The target is the pyocin activator protein PrtN from Rhodobacterales, possibly a single domain of it.

Target sequence: MDTLWMLTGRYQGLPLIPVERVVEDFFPHLNRTNFLRKVADGHIALPLVNVEASQKSAKAIHLTDLASYLDARHAAALREREHFHS

Starting binder sequence: SRVERAARRFVRLLKGGASEATLQRALARAAEAVAREVLSEGATRRFLASPATQRWIRELTKILIKNRDKPPEEEPVALVKRAARAQVERSLQ

Predicted structure:
């Protein structure tokens, strides 16, 4: 299964996901403030998208960037496992 | 139904390599068809004109174009219909 298509299904075709939902779904150990701090300092490699002030959420994450991030974390985990089991 | 026909047209155009602008118009027509099922004519126009819907049209079209060679497990027409219905629903919140 392709990560992008899984996320497309999860978010019902919404390309820009409010940060609040991303935190709830994928970073439940963080609150919004801590998540944004980790993004700003580079610990979480996700681009933030500023949406218009007329929206409820000021910040969002693009669906394709979220898919890429999850794939990168999976790949990193696989490399760590192989290094340990070499 | 109008929704079904509009969604099928979008998928046909996507598979046929239509331009991004053509695909955006086709997706907008699918969203319009869905909106007309539940909204007045005036509300449908406002929905289509809204920044959120215009952003949805642009960004979803880009995703589908970029990934047309990796079809989803979900049937493509069903995906388009469900995505359009969800966008209308989000606009009501």
């Amino acid at each position: 299964m392709d990560t992008l298509w899984m996320l497309t299904g999860r978010y019902q075709g919404l390309p820009l996901i409010p940060v609040e939902r991303v935190v709830e779904d994928f970073f439940p150990h963080l609150n919004r403030t801590n998540f944004l701090r980790k993004v700003a300092d580079g610990h979480i490699a996700l681009p933030l998208v500023n949406v218009e002030a007329s929206q409820k959420s000021a910040k969002a994450i693009h669906l394709t960037d979220l898919a890429s991030y999850l794939d990168a974390r999976h790949a990193a985990a696989l490399r760590e496992r192989e290094h340990f089991h070499s | 139904s109008r929704v079904e026909r509009a969604a099928r047209r979008f998928v046909r155009l996507l598979k046929g390599g239509a331009s991004e602008a053509t695909l955006q118009r086709a997706l907008a027509r699918a969203a319009e068809a869905v909106a007309r099922e539940v909204l007045s004519e005036g509300a449908t126009r406002r929905f289509l004109a809204s920044p959120a819907t215009q952003r949805w049209i642009r960004e979803l079209t880009k995703i589908l174009i970029k990934n047309r060679d990796k079809p989803p497990e979900e049937e493509p027409v069903a995906l388009v219909k469900r995505a359009a219905r969800a966008q209308v629903e989000r606009s009501l919140q």

All structures and binding effects described here are computed predictions, not laboratory measurements.

## Design 1: Leu64 and Ala86

The binder receives isoleucine in place of Leu64, in helix 4, and valine in place of Ala86, in helix 5. The original residues touch target Trp5 and Gln12, respectively. Predicted affinity decreases sharply, and no reliable complex emerges. Both replacements branch close to the backbone, which may suit these helical sites poorly, but neither can be singled out.

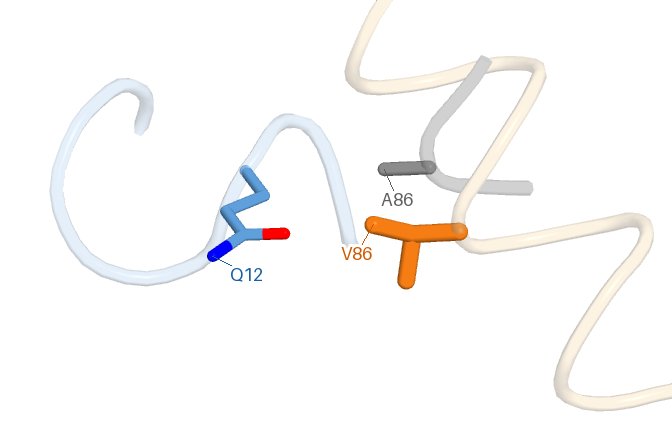
Valine in place of Ala86 near target Gln12, with the old side chain gray, the new one orange and the target blue. These views use one predicted model apiece and draw its polar contacts as dashes; a bond that most other predictions lack is treated as absent in the text.

## Design 2: Arg55 and Arg90

Isoleucine goes in place of Arg55, which lies against target Leu16, and histidine in place of Arg90, which lies against target Leu14. The design is predicted to bind far worse, and its placement is uncertain. Arginine's long aliphatic stem may reach leucines that shorter side chains cannot.

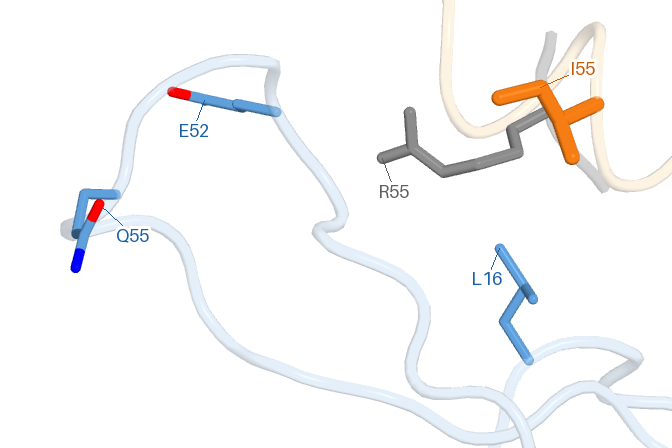
Isoleucine in place of Arg55, with target Leu16, Glu52 and Gln55.

## Design 3: Glu59 and Arg82

This design has arginine in place of Glu59 and asparagine in place of Arg82. Glu59 touches target Pro15 and hydrogen-bonds to target His62, while Arg82 hydrogen-bonds to the backbone of target Gly9. Predicted affinity decreases steeply, leaving the starting binder as the running best. No dependable pose is found. Either hydrogen bond could matter, as could the charge reversal beside the histidine.

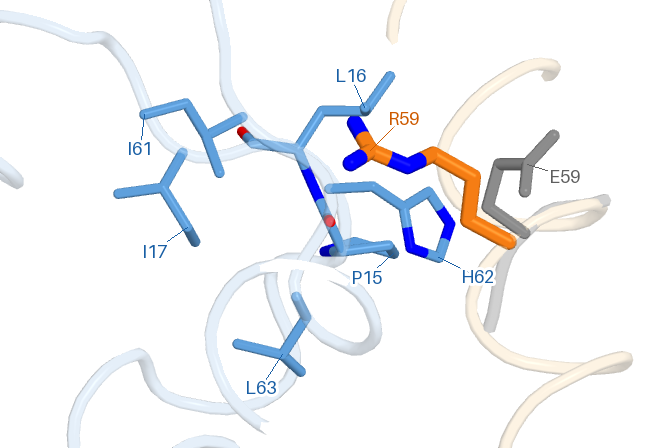
Arginine in place of Glu59, overlaid on the earlier pose near target Pro15 and His62.

## Design 4: Pro76

The mutation is leucine in place of Pro76, a helix 5 residue with no consistent target contact. The design is predicted to bind better and becomes the running best. Leu76 meets target Trp5, and the interface shifts: binder Pro71 reaches Trp5 as Leu64 and Pro72 recede from it, Leu60 meets target Gly13, and Arg82 loses its hydrogen bond. The gain may come from the new nonpolar contact or from relieving the helix of a proline.

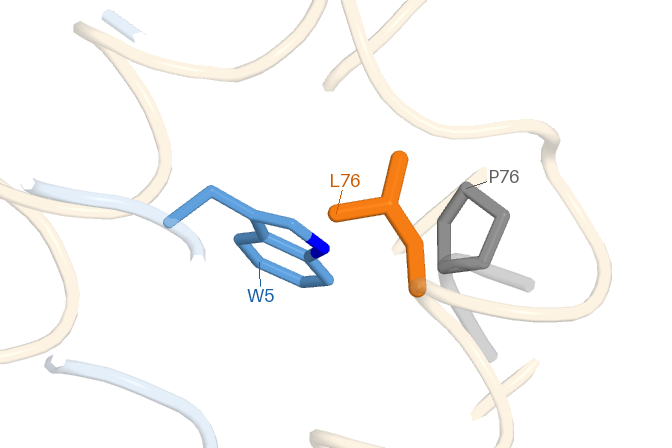
Leucine in place of Pro76, beside target Trp5.

## Design 5: Ile63

Next comes tryptophan in place of Ile63, which nestles among target Leu4, Pro15, His62 and Leu63. Binding is predicted to be much worse, with no convincing arrangement of the two proteins. The indole is probably too large for this enclosed site.

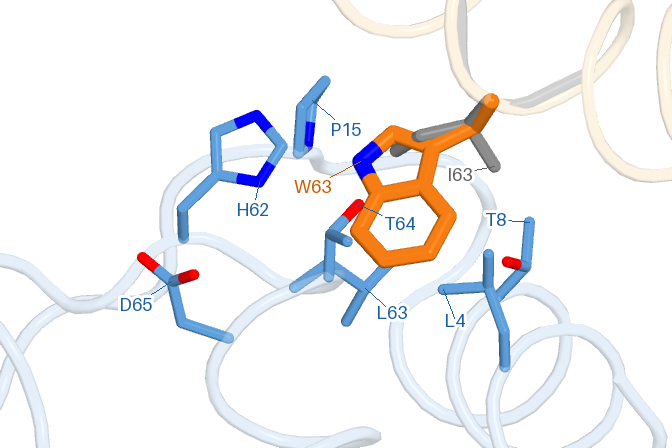
Tryptophan in place of Ile63, overlaid on the earlier pose among target Leu4, Pro15, His62 and Leu63.

## Design 6: Pro71

Leucine is tried in place of Pro71, which rests on target Trp5 from the loop between helices 4 and 5. Predicted affinity decreases greatly. Leu71 still touches Trp5, so the contacts do not explain the loss.

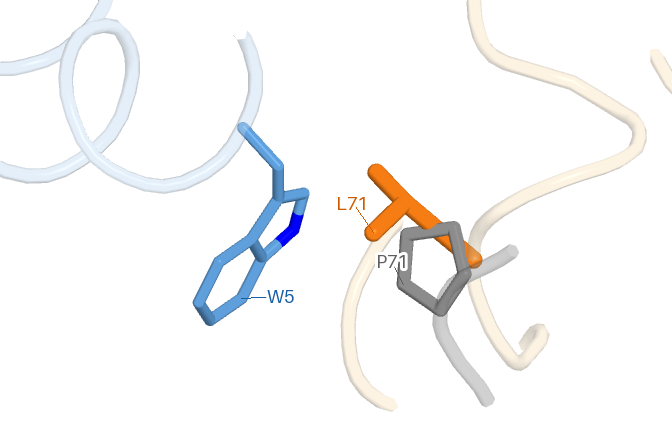
Leucine in place of Pro71, beside target Trp5.

## Design 7: Leu64

The binder takes glutamate in place of Leu64, which now only grazes target Trp5. It is predicted to bind far worse and cannot be placed reliably. So slight a contact hardly accounts for this; the leucine may instead support the binder's own fold, where a buried charge would be costly.

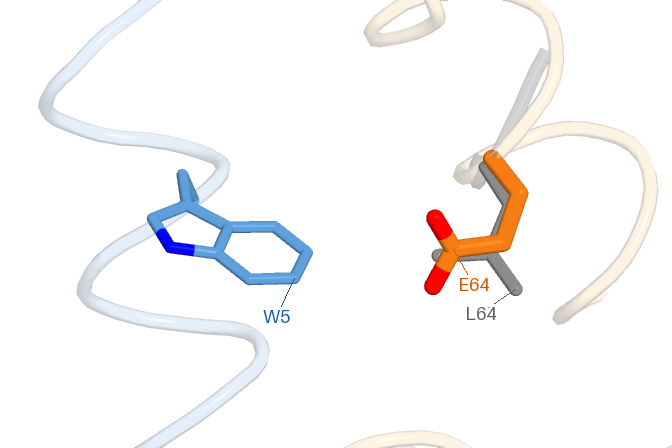
Glutamate in place of Leu64, overlaid on the earlier pose near target Trp5.

## Design 8: Ile63 and Arg90

Phenylalanine in place of Ile63 accompanies valine in place of Arg90. The isoleucine contacts target Leu4, Pro15, His62 and Leu63, and the arginine contacts target Leu14. A large decrease in predicted affinity follows, with no trustworthy pose. Crowding by an aromatic ring at position 63 would agree with design 5, although shortening residue 90 may also contribute.

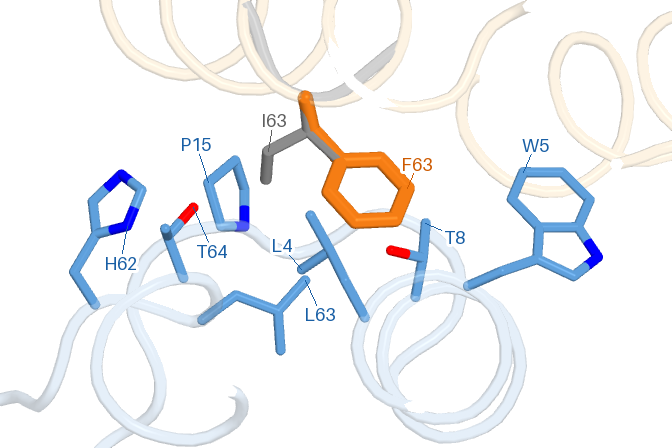
Phenylalanine in place of Ile63, overlaid on the earlier pose among target Leu4, Pro15, His62 and Leu63.

## Design 9: Pro71

Here the loop carries valine in place of Pro71, a neighbor of target Trp5. Predicted affinity increases, and Val71 joins Leu76 in the running best. Valine keeps the Trp5 contact, and binder Leu64 and Glu75 now also meet that residue, while Ile63 loses touch with target His62. Given the result with leucine, compact shape seems to matter more here than hydrophobicity alone.

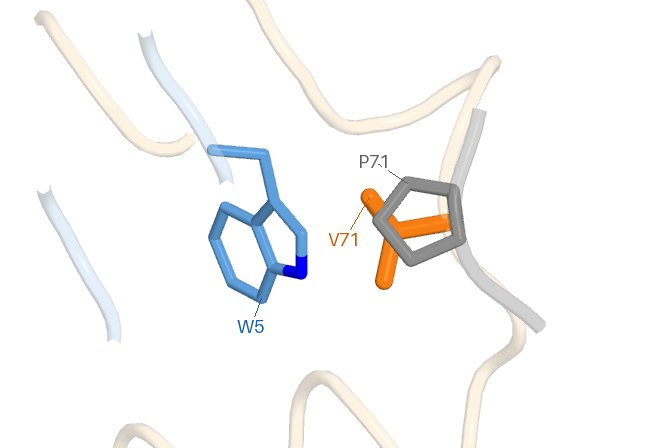
Valine in place of Pro71, beside target Trp5.

## Design 10: Leu76 and Leu79

Helix 5 receives isoleucine in place of Leu76 and threonine in place of Leu79. Both leucines touch target Trp5, and Leu79 also reaches target Thr8. The design is predicted to bind worse. Ile76 only brushes Trp5, while Thr79 keeps Trp5 but loses Thr8. Thinner nonpolar coverage may be responsible, or the lower helix propensity of two β-branched residues.

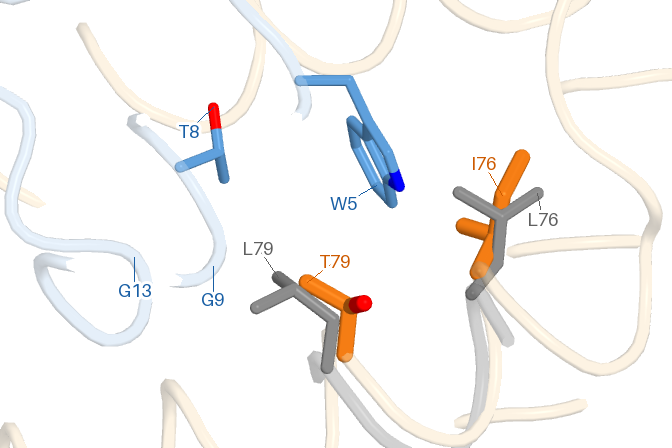
Isoleucine in place of Leu76 and threonine in place of Leu79, with target Trp5 and Thr8.

## Design 11: Asn67 and Glu75

The mutations are leucine in place of Asn67, in helix 4, and proline in place of Glu75, early in helix 5. Both old residues touch target Trp5, and Glu75 hydrogen-bonds to it. The design is predicted to bind better, and both mutations enter the running best. Leu67 lies against target Leu4 and Trp5, and Pro75 against Trp5. Binder Lys66 gains contact with target Leu4 and Thr64, while Leu64 withdraws from Trp5. Nonpolar side chains plausibly suit this hydrophobic patch, though the two contributions cannot be separated.

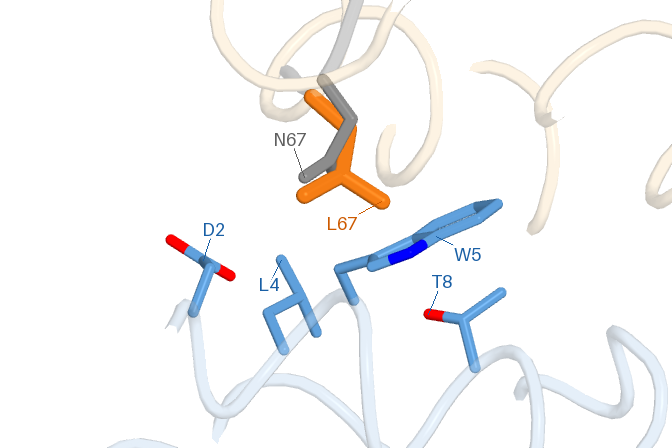
Leucine in place of Asn67, with target Asp2, Leu4, Trp5 and Thr8.

## Design 12: Ala49

Arginine goes in place of Ala49, a helix 3 residue without a lasting target contact. Predicted affinity is essentially unchanged, and the mutation is not kept. The arginine likewise finds no partner on the target.

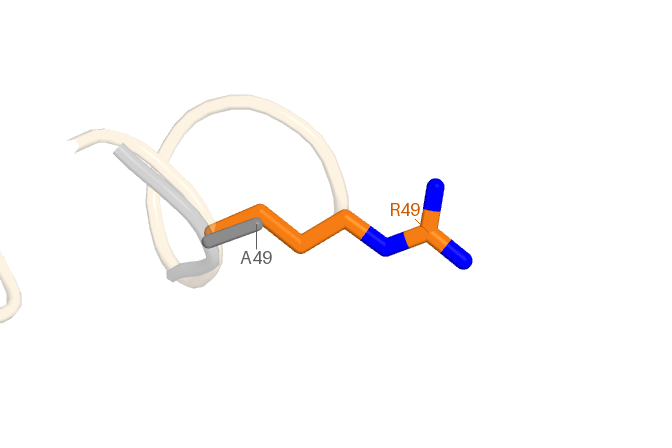
Arginine in place of Ala49, with no target residue close enough to show.

## Design 13: Leu67

This design has tyrosine in place of Leu67, which covers target Leu4 and Trp5. Predicted affinity decreases. Tyr67 keeps both contacts and adds hydrogen bonds to target Asp2 and the Trp5 backbone. However, binder Lys70 loses its salt bridge to Asp2, Lys66 leaves target Thr64, and Pro75 leaves Trp5. The larger ring appears to displace interactions worth more than those it makes.

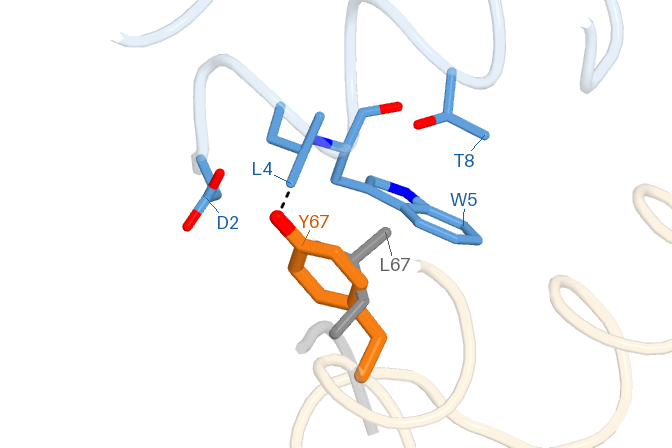
Tyrosine in place of Leu67, with target Asp2, Leu4 and Trp5.

## Design 14: Arg55

Methionine stands in place of Arg55, which leans on target Leu16. The design is predicted to bind about as well, and the running best keeps arginine. Methionine preserves the contact, suggesting that a long, flexible chain matters more here than charge.

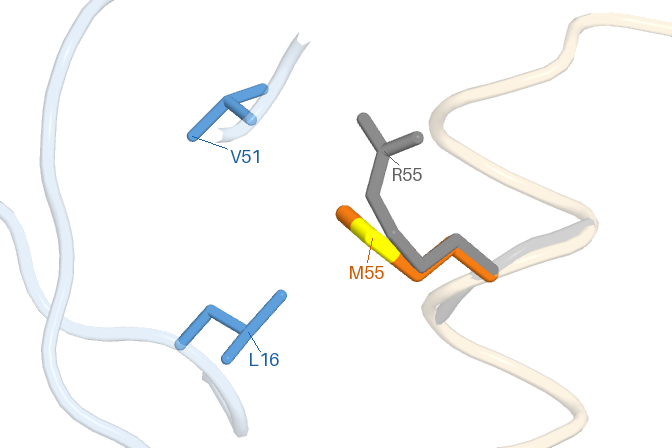
Methionine in place of Arg55, with target Leu16 and Val51.

## Design 15: Leu60 and Val71

Tyrosine is put in place of both Leu60, which touches target Gly13, and Val71, which touches target Trp5. Binding is predicted to be worse. Tyr60 spreads over target Gly13, Leu14 and Pro15, and Tyr71 keeps Trp5 while hydrogen-bonding to target Asp2. Binder Arg90 gains hydrogen bonds to the target backbone at Gln12 and Gly13, whereas Lys66 loses target Thr64. These mostly added contacts do not explain the decline, though bulk at position 71 is a suspect after design 6.

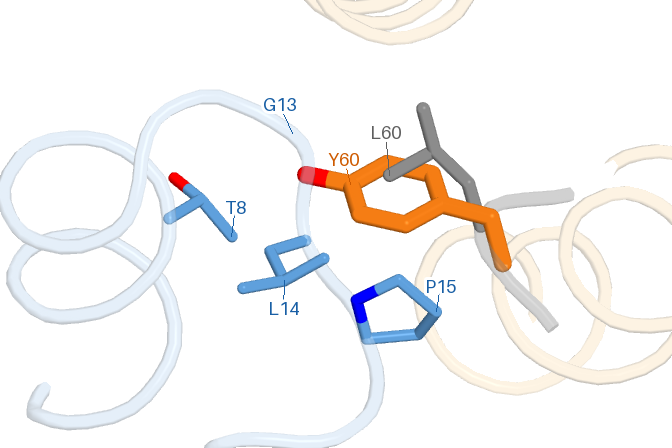
Tyrosine in place of Leu60, with target Gly13, Leu14 and Pro15.

## Design 16: Leu76

The mutation is alanine in place of Leu76, by now only lightly in contact with target Trp5. Predicted affinity holds roughly steady, and leucine stays. Ala76 also skims Trp5, although binder Pro75 loses its contact there. The gain in design 4 may therefore owe more to removing proline than to adding leucine.

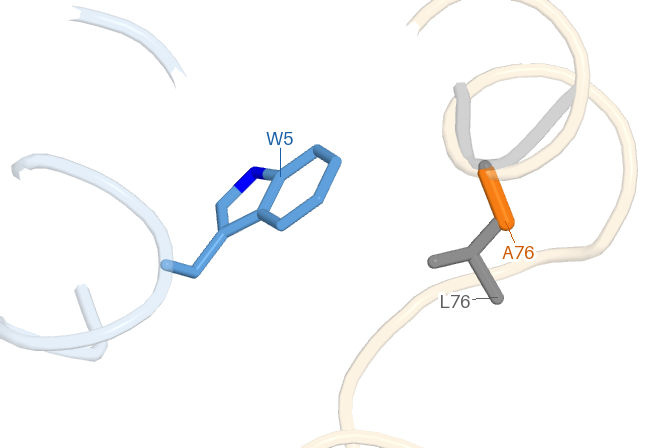
Alanine in place of Leu76, beside target Trp5.

## Design 17: Glu59

Aspartate goes in place of Glu59, which touches target Pro15 and hydrogen-bonds to target His62. Predicted binding is about the same, and glutamate is retained. Asp59 keeps Pro15 but lacks the hydrogen bond, and binder Arg55 parts from target Leu16. Neither lost interaction seems essential in this setting.

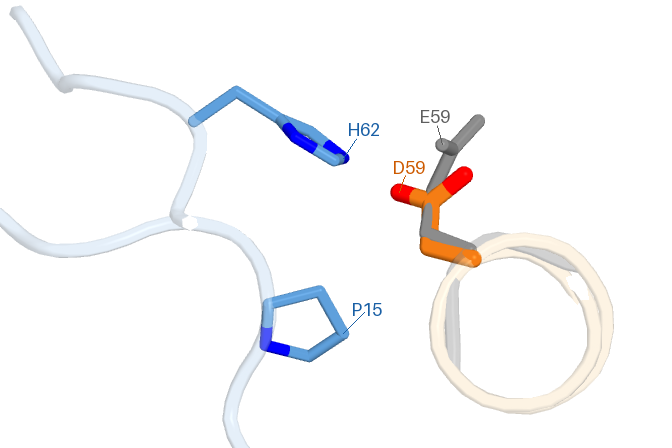
Aspartate in place of Glu59, with target Pro15 and His62.

## Design 18: Lys81

Helix 5 takes glutamine in place of Lys81, which has no stable contact with the target. Predicted affinity scarcely moves, and the running best stands. Glutamine also stays out of the interface.

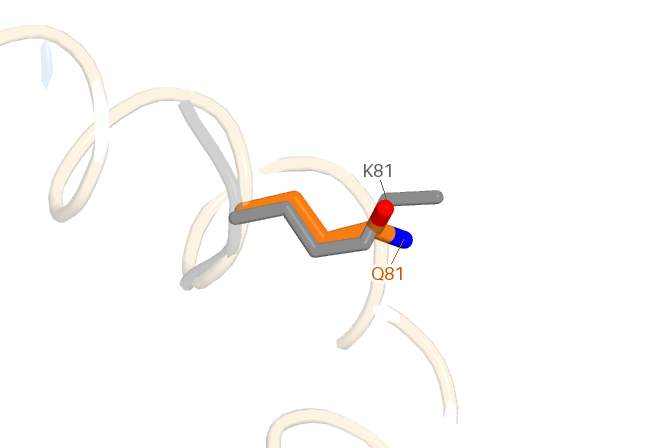
Glutamine in place of Lys81, with no target residue close enough to show.

## Design 19: Arg82

Asparagine is tried alone in place of Arg82, now in only marginal contact with target Gly9. The design is predicted to bind similarly and is not carried forward. Asn82 has no persistent target contact. This points toward Arg59 as the trouble in design 3, although Arg82 still had a hydrogen bond to lose at that stage.

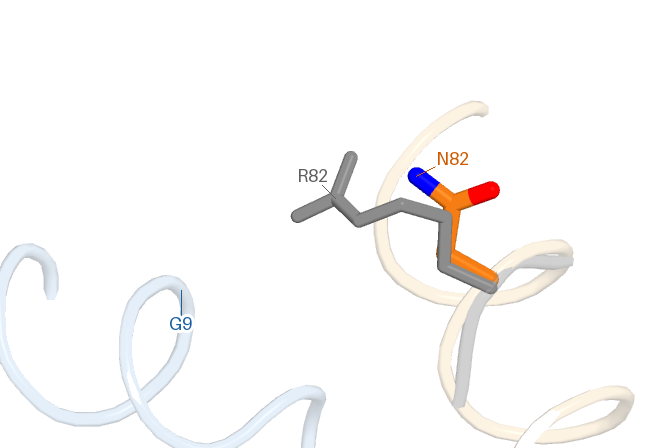
Asparagine in place of Arg82, near target Gly9.

## The resulting binder

The best overall is design 11, which is predicted to bind far better than the starting binder and has a confidently modelled interface. It carries leucine in place of Asn67, valine in place of Pro71, proline in place of Glu75 and leucine in place of Pro76.

Final binder sequence: SRVERAARRFVRLLKGGASEATLQRALARAAEAVAREVLSEGATRRFLASPATQRWIRELTKILIKLRDKVPEEPLVALVKRAARAQVERSLQ

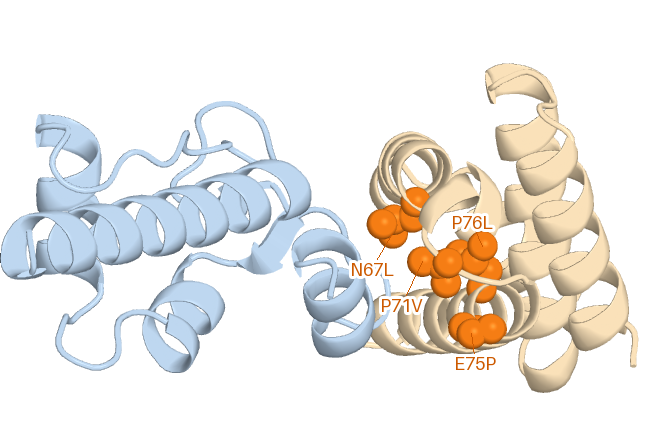
The final complex, with the target pale blue, the binder pale orange and the side chains that differ from the start as orange spheres.

The predictions favor a binder that surrounds target Leu4 and Trp5 with nonpolar side chains of modest size: leucine at 67 and 79, a compact valine at 71 and proline at 75. Position 76 accepts leucine or alanine. They also favor isoleucine at 63, fitted among target Leu4, Pro15, His62 and Leu63, with leucine beside it at 64.

Around this center, binder Lys70 pairs with target Asp2, and Trp56 rests on target Pro15 while hydrogen-bonding to the Gly13 backbone, though neither is tested by mutation. Position 55 accepts arginine or methionine against target Leu16, and position 59 accepts either acidic residue. Leu60, Ala86 and Arg90 line target residues 12 to 14 and seem worth keeping, on the evidence of paired mutations only. Positions 49, 81 and 82 tolerate the changes tried.

The predictions disfavor aromatic rings at 63, glutamate at 64, tyrosine at 67, side chains larger than valine at 71 and, less certainly, a positive charge at 59. On this surface, a close nonpolar fit appears to do more for predicted affinity than added bulk or extra hydrogen bonds.